# Editing a minibinder against a Polyporaceae ricin B lectin domain

A loop tryptophan, accompanied by a histidine, a second tryptophan and several lysines, marked the binding site on the target, a ricin B lectin domain-containing protein from Polyporaceae. All structures and outcomes here were computed, and none was measured in a laboratory.

Target sequence: MSFEAGKTYQIINAKGGTVLDLSGGQDHSPITGYQWNGGANQKWTLEQSNDGLQLKNAATGLYIGVDGEPTNSAPVTASSQGQHWEIKPDHSDPSVFRIFLKGTQYCLDLSDHGNSNPGTPVTLWKKWEGGANQTWKFEEAA

Starting 90-residue minibinder: MLTFKEAEKKLEEKLEKFPDVEPAEVFFVYSVELFDKGLISPEVFLKLVKKYYKKHPKAYAKGLKNQWEMYVEKTGSNITFEEFKKLLEE

The predicted pose of the binder on its target:
Amino acid sequence: MSFEAGKTYQIINAKGGTVLDLSGGQDHSPITGYQWNGGANQKWTLEQSNDGLQLKNAATGLYIGVDGEPTNSAPVTASSQGQHWEIKPDHSDPSVFRIFLKGTQYCLDLSDHGNSNPGTPVTLWKKWEGGANQTWKFEEAA
Amino acid sequence: MLTFKEAEKKLEEKLEKFPDVEPAEVFFVYSVELFDKGLISPEVFLKLVKKYYKKHPKAYAKGLKNQWEMYVEKTGSNITFEEFKKLLEE
């Protein structure tokens, strides 16, 4: 899979099967897992900058960000400024990817072991090989 | 800080919340969380890792390198990954 700036994706948790969802429209609104429904709030446009990749919500124009310092369980939230990310394939399964906070070992993690319940928080968690709930599939979305 | 027995109790409570998740994963993730947040000492962390690795060696092995890295980071130890594994196999 190749990622192109300007393309829009649904981002599907490889374990829980839910997608990255932003239901709020303000800075610090939580990003959670939710069943795919095709809403623009579940679609993310890749933007490339000199500082790295950003993921922009198609409904709100807000970016994926982090509240506070990168630690395990740090909330992943909407941000008008956003953060910069690196998308890397999983070592064992190159069809799925981790989304790292640039320059760190912390990546997007669907909490509660990838629980598919709607509203399950997406948080940062340090990469580990057995963490299927911190791996994601990217599918182009219109 | 939690004692070893208190930490075990909390891990069992987490297992009850996630009955459809492999027990080794529940124990791995939550022991990492407790240690990362400073709720257990390095000594208690090592006891938990040793116990659950012995119970679930194949499932738990995937996380050992991550746990070694966290241990080194938190304690400043110069223990190698191979030495870490040897401690767990006692």

The binder faced the target mainly with helices 2 and 4. Each mutant was compared with the parent sequence, the best design up to that point. All edited positions belong to the binder.

## Val32→Tyr and Asn66→Asp

Val32→Tyr with Asn66→Asp gave a poorer predicted binder. Position 32 moved its packing from target Trp125 to Lys126. Position 66 stayed against target Trp128 but traded a hydrogen bond to the Lys127 backbone for one to the Glu129 backbone, adding a salt bridge with Lys127. These plausible contacts did not explain the decline.

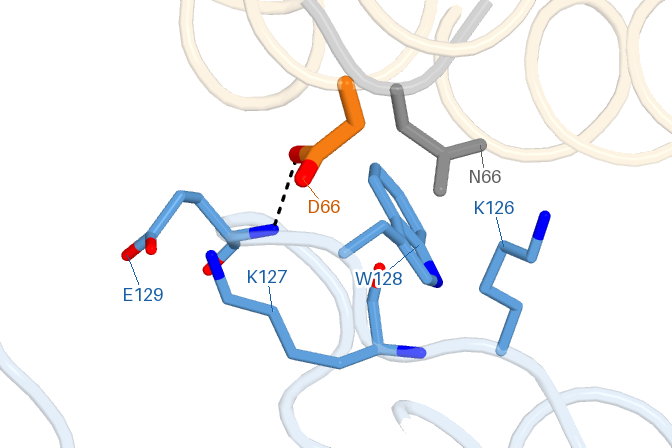
Asn66→Asp beside target Lys126 to Glu129, with the old side chain gray, the new one orange and target residues blue. Each close-up shows one of several predicted models, with close polar atoms joined by dashes; the text follows the consensus of the predictions, so the two can differ.

## Glu25→Arg, Asp36→Val and Glu73→Lys

Predicted affinity fell sharply with Glu25→Arg, Asp36→Val and Glu73→Lys. In the parent sequence, Glu25 and Glu73 formed salt bridges with target Lys15 and Lys126, respectively, and Asp36 lay against target Asn72. The mutant could not be placed reliably, perhaps because both reversals brought positive charge toward lysines.

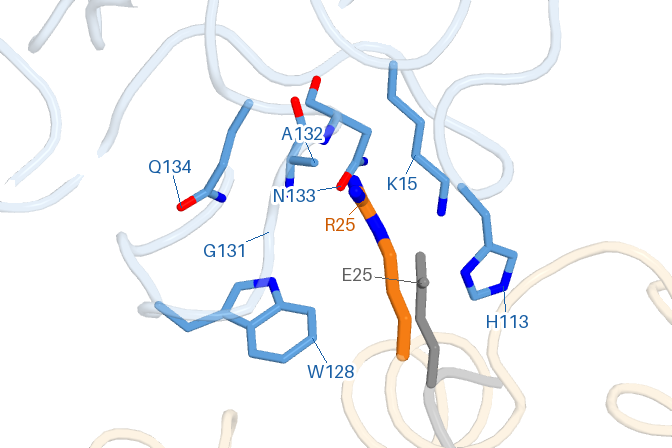
Glu25→Arg, overlaid on the earlier pose, near target Lys15, His113 and Trp128.

## Glu25→Tyr, Met70→Leu and Glu73→Gln

Glu25→Tyr, Met70→Leu and Glu73→Gln were predicted to impair binding severely. No dependable pose emerged. Met70 had only grazed target Asn72, so neutralizing the two salt-bridging glutamates was the likelier cause.

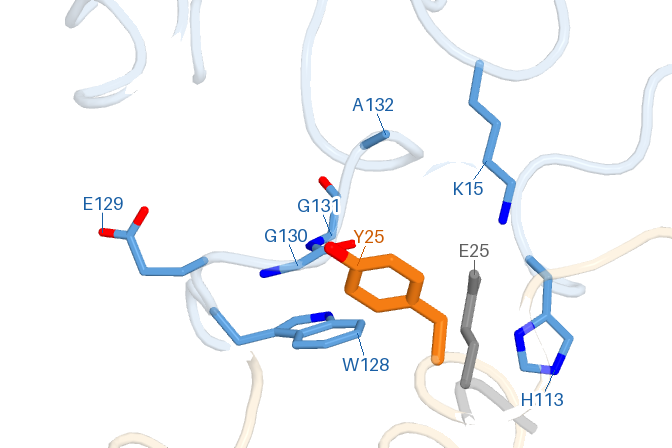
Glu25→Tyr, overlaid on the earlier pose, with target Lys15, His113 and Trp128.

## Glu25→Lys, Phe28→Val and Asn66→Val

The mutant carrying Glu25→Lys, Phe28→Val and Asn66→Val was far inferior by the score. All three original residues had touched target Trp128. The edits removed an acid, an aromatic ring and a hydrogen-bonding amide at once, and left the binder's placement uncertain.

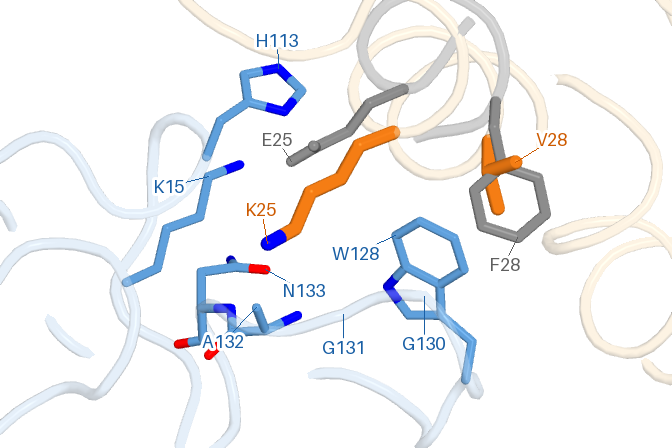
Glu25→Lys and Phe28→Val, overlaid on the earlier pose, near target Lys15, His113 and Trp128.

## Phe28→Val and Glu33→Gln

Predicted affinity was lower with Phe28→Val and Glu33→Gln. These helix 2 positions had rested on target Trp128 and Trp125, respectively. Valine may have covered the tryptophan less well than phenylalanine, but the new pose was too uncertain to show this.

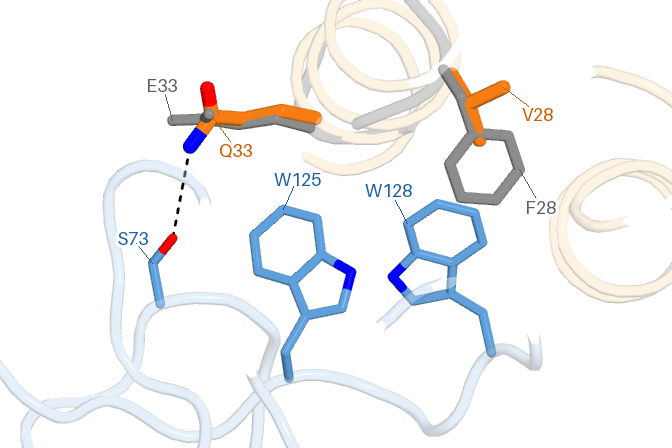
Glu33→Gln and Phe28→Val with target Ser73, Trp125 and Trp128.

## Gly63→Tyr and Met70→Asn

Gly63→Tyr with Met70→Asn was predicted to improve binding, and both edits were kept. On helix 4, Gly63 had scarcely reached target Trp128, whereas tyrosine packed against it. Asn70 only brushed target Asn72 and Lys126, and binder Lys62 lost contact with target Gly130. Added aromatic packing was a plausible reason, although neither edit was tested alone.

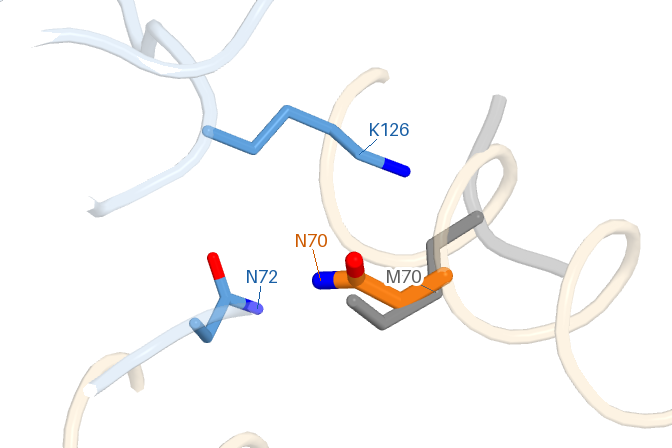
Met70→Asn beside target Asn72 and Lys126.

## Tyr30→His, Lys47→Glu and Asn66→Asp

Predicted affinity rose with Tyr30→His, Lys47→Glu and Asn66→Asp, which all entered the parent sequence. His30 formed a hydrogen bond to target His113, where tyrosine had made no lasting contact. Asp66 stayed on target Trp128 and again bonded to the backbone of Glu129 instead of Lys127. Position 47, on helix 3, had no steady partner before or after. The individual contributions could not be separated.

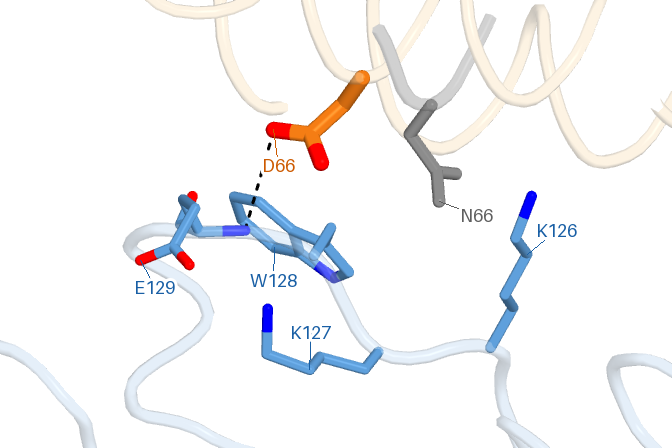
Asn66→Asp with target Lys126, Lys127, Trp128 and Glu129.

## Val21→Pro, Glu25→Asp and Asn70→Tyr

Val21→Pro, Glu25→Asp and Asn70→Tyr made a much poorer predicted binder. Loop position 21 still touched target His113. Asn70, by now hydrogen-bonded to target Lys126, gave way to a tyrosine that packed there and bonded to target Asn72. Asp25 retained target Trp128 but lost Lys15 and His113, suggesting that the shorter acid lacked the necessary reach.

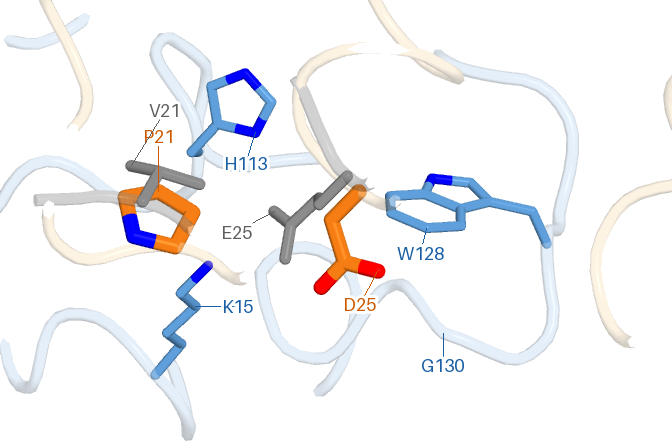
Glu25→Asp and Val21→Pro near target Lys15, His113 and Trp128.

## Glu25→Arg and Glu73→Lys

With Glu25→Arg and Glu73→Lys, predicted affinity dropped steeply. The salt bridges to target Lys15 and Lys126 disappeared and the binder shifted, moving its Phe28 from target Trp128 to Trp125. New bridges from binder Lys14 and Lys17 to target Asp112 evidently did not compensate.

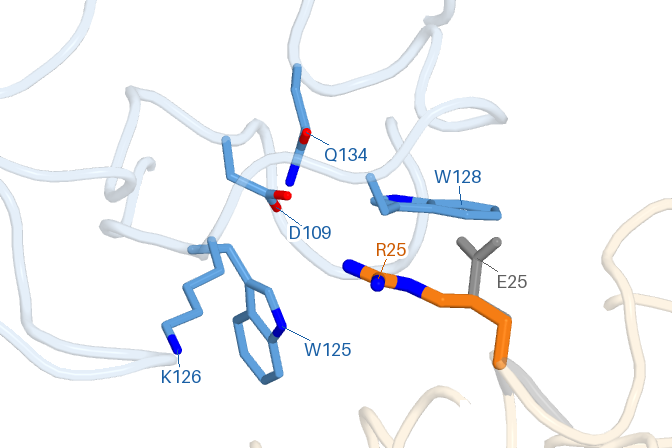
Glu25→Arg, with the old binder overlaid on the new pose, near target Trp125, Lys126 and Trp128.

## Glu25→Arg and Glu69→Val

Glu25→Arg paired with Glu69→Val was far inferior by the score. Arg25 hydrogen-bonded to target His113, Asn133 and the Gly130 backbone, but put a positive charge beside Lys15, the former salt-bridge partner. Position 69 lost only a marginal contact with target Lys126, so the charge reversal probably mattered more.

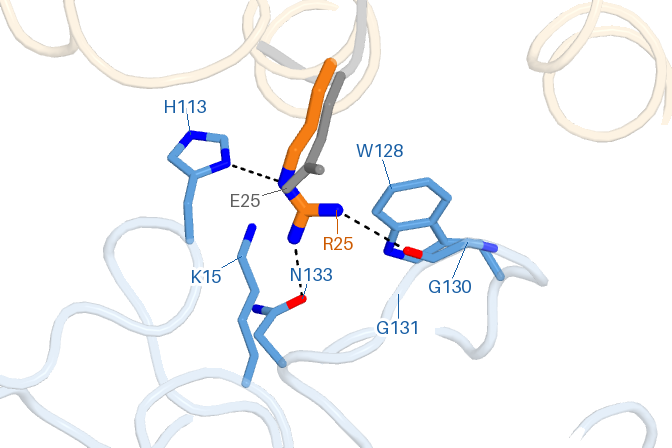
Glu25→Arg among target Lys15, His113, Trp128, Gly130 and Asn133.

## Glu25→Gln, Asp66→Ser and Glu69→Met

Predicted affinity was much lower after Glu25→Gln, Asp66→Ser and Glu69→Met. Gln25 preserved the hydrogen bond to target His113 but, being neutral, lost the bridge to Lys15. Ser66 gave up the bond to target Glu129 and most contact with Trp128, while Met69 found no partner. The losses at 25 and 66 could both have contributed.

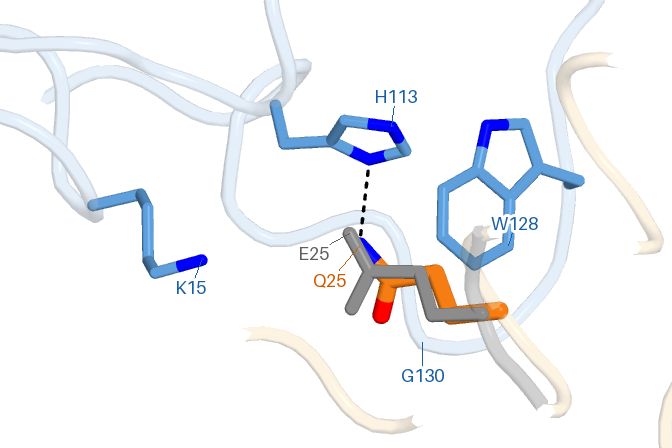
Glu25→Gln beside target Lys15, His113 and Trp128.

## Val32→Gln

Val32→Gln alone was predicted to impair binding. Valine had rested on target Trp125, whereas glutamine merely skimmed Asn72, and binder Val29 lost its contact with target Trp128. A flexible polar side chain apparently suited this aromatic patch less well.

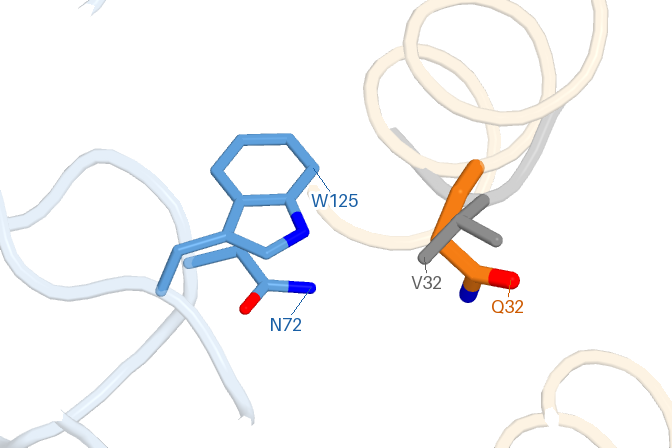
Val32→Gln with target Asn72 and Trp125.

## Phe18→Tyr, Glu25→Arg and Glu69→Asp

Phe18→Tyr, Glu25→Arg and Glu69→Asp yielded a far poorer predicted binder. Loop position 18 kept its packing against target Asp112 and His113 and added a hydrogen bond to Asp112, while position 69 remained peripheral. Arg25 again approached target Lys15, and replacing attraction with repulsion likely outweighed the extra hydrogen bonds.

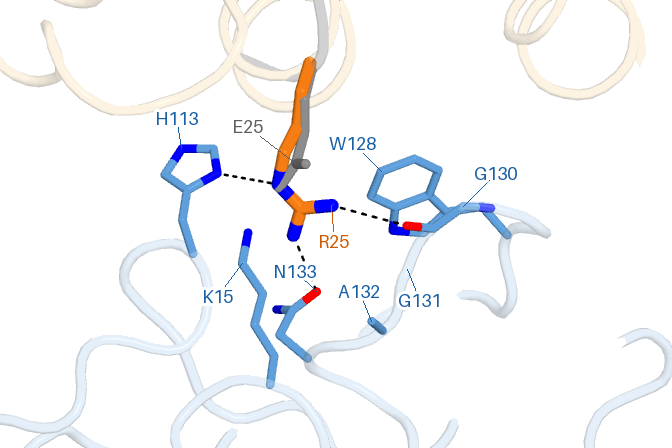
Glu25→Arg near target Lys15, His113, Trp128 and Asn133.

## Pro19→Lys and Ser31→Thr

Pro19→Lys with Ser31→Thr was superior by the score and became the parent sequence. Neither loop position 19 nor helix 2 position 31 touched the target consistently before or after, so the contacts left this gain unexplained.

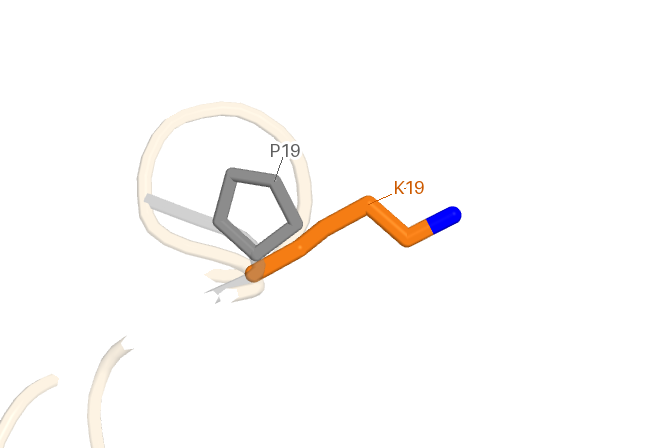
Pro19→Lys, with no target residue near enough to be drawn.

## His30→Phe and Asp66→Glu

Predicted affinity fell heavily with His30→Phe and Asp66→Glu. The original residues had hydrogen-bonded to target His113 and the Glu129 backbone, respectively. A phenyl ring cannot supply such a bond, and glutamate may have been too long, although no trustworthy pose was available to check this.

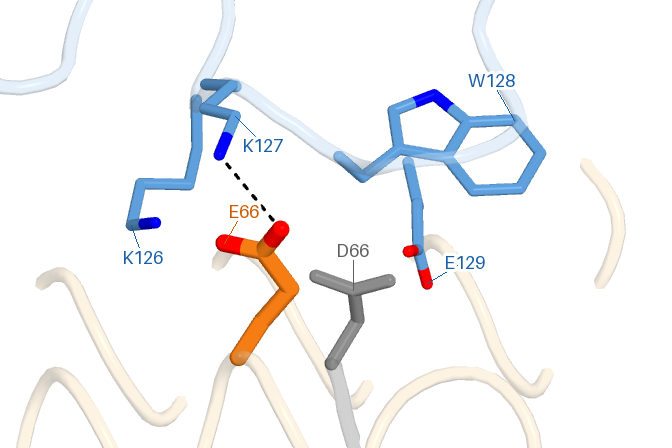
Asp66→Glu beside target Lys126 to Glu129.

## Phe28→Gln and Val32→Thr

Phe28→Gln and Val32→Thr were predicted to impair binding greatly. Gln28 still lay against target Trp128, and Thr32, like valine in this parent sequence, only grazed target Asn72 and Trp125. The similar contacts offered little explanation, though losing nonpolar surface beside the tryptophans may have been costly.

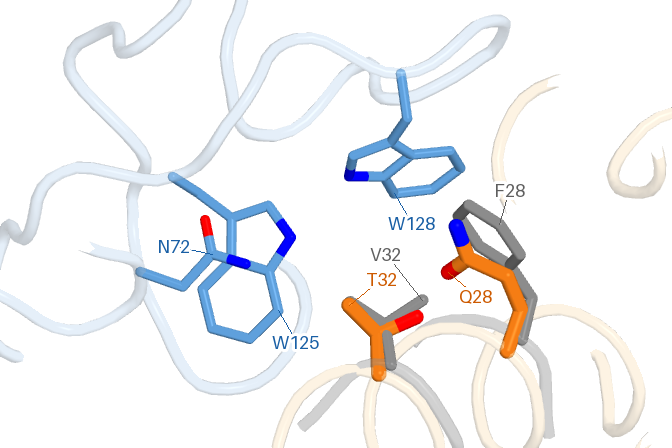
Val32→Thr and Phe28→Gln with target Asn72, Trp125 and Trp128.

## Val32→Tyr

Val32→Tyr on its own gave a better predicted binder and was retained. Where valine had made only glancing contact, tyrosine packed against target Trp125 and Lys126 and hydrogen-bonded to Asn72, although binder Val26 lost contact with target His113. A ring tipped with a hydroxyl seemed to suit this mixed surface. The same edit had fared worse alongside Asn66→Asp in the starting design, suggesting that the surrounding sequence mattered.

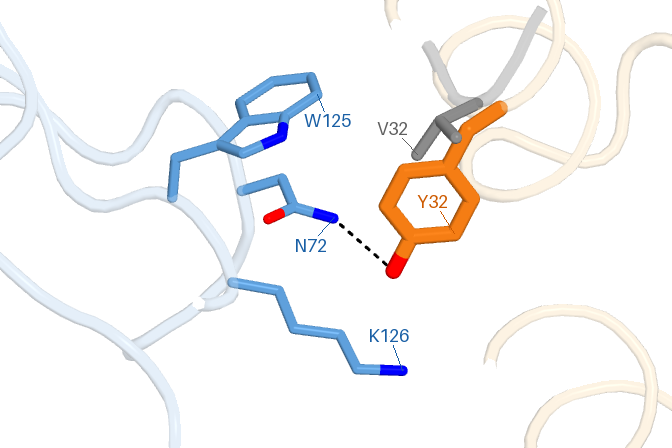
Val32→Tyr among target Asn72, Trp125 and Lys126.

## The final design and what the target favored

The last mutant was the best overall and a far better predicted binder than the start. It carried Pro19→Lys, Tyr30→His, Ser31→Thr, Val32→Tyr, Lys47→Glu, Gly63→Tyr, Asn66→Asp and Met70→Asn.

Final sequence: MLTFKEAEKKLEEKLEKFKDVEPAEVFFVHTYELFDKGLISPEVFLELVKKYYKKHPKAYAKYLKDQWENYVEKTGSNITFEEFKKLLEE

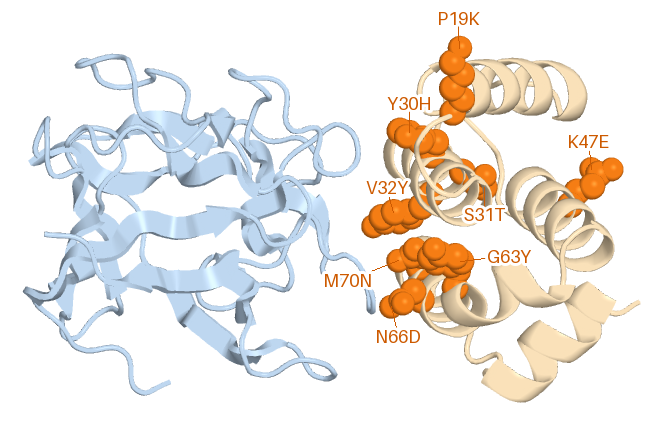
The final complex, with the target pale blue, the binder pale orange and side chains that differ from the start as orange spheres.

The predictions favored glutamate at binder position 25, apparently for having both the charge and the length to engage target Lys15 and His113. Every mutant that replaced it fared far worse, although each carried other edits too. They also favored aromatic or nonpolar cover for the target's tryptophans, with binder Phe28 and Tyr63 on Trp128, Tyr32 on Trp125, and Val29 on both. Binder Phe18 and Val21 added packing against target His113.

Around this core, the preferred design placed polar side chains: binder His30, Asp36, Asp66 and Asn70 hydrogen-bonded to target His113, Asn72, the Glu129 backbone and Lys126, respectively, and binder Glu73 formed a salt bridge with that lysine. The predictions argued against positive charges facing target Lys15 or Lys126, a shorter or neutral residue at 25, a smaller nonaromatic residue at 28, glutamine at 32, and replacing binder His30 and Asp66 together.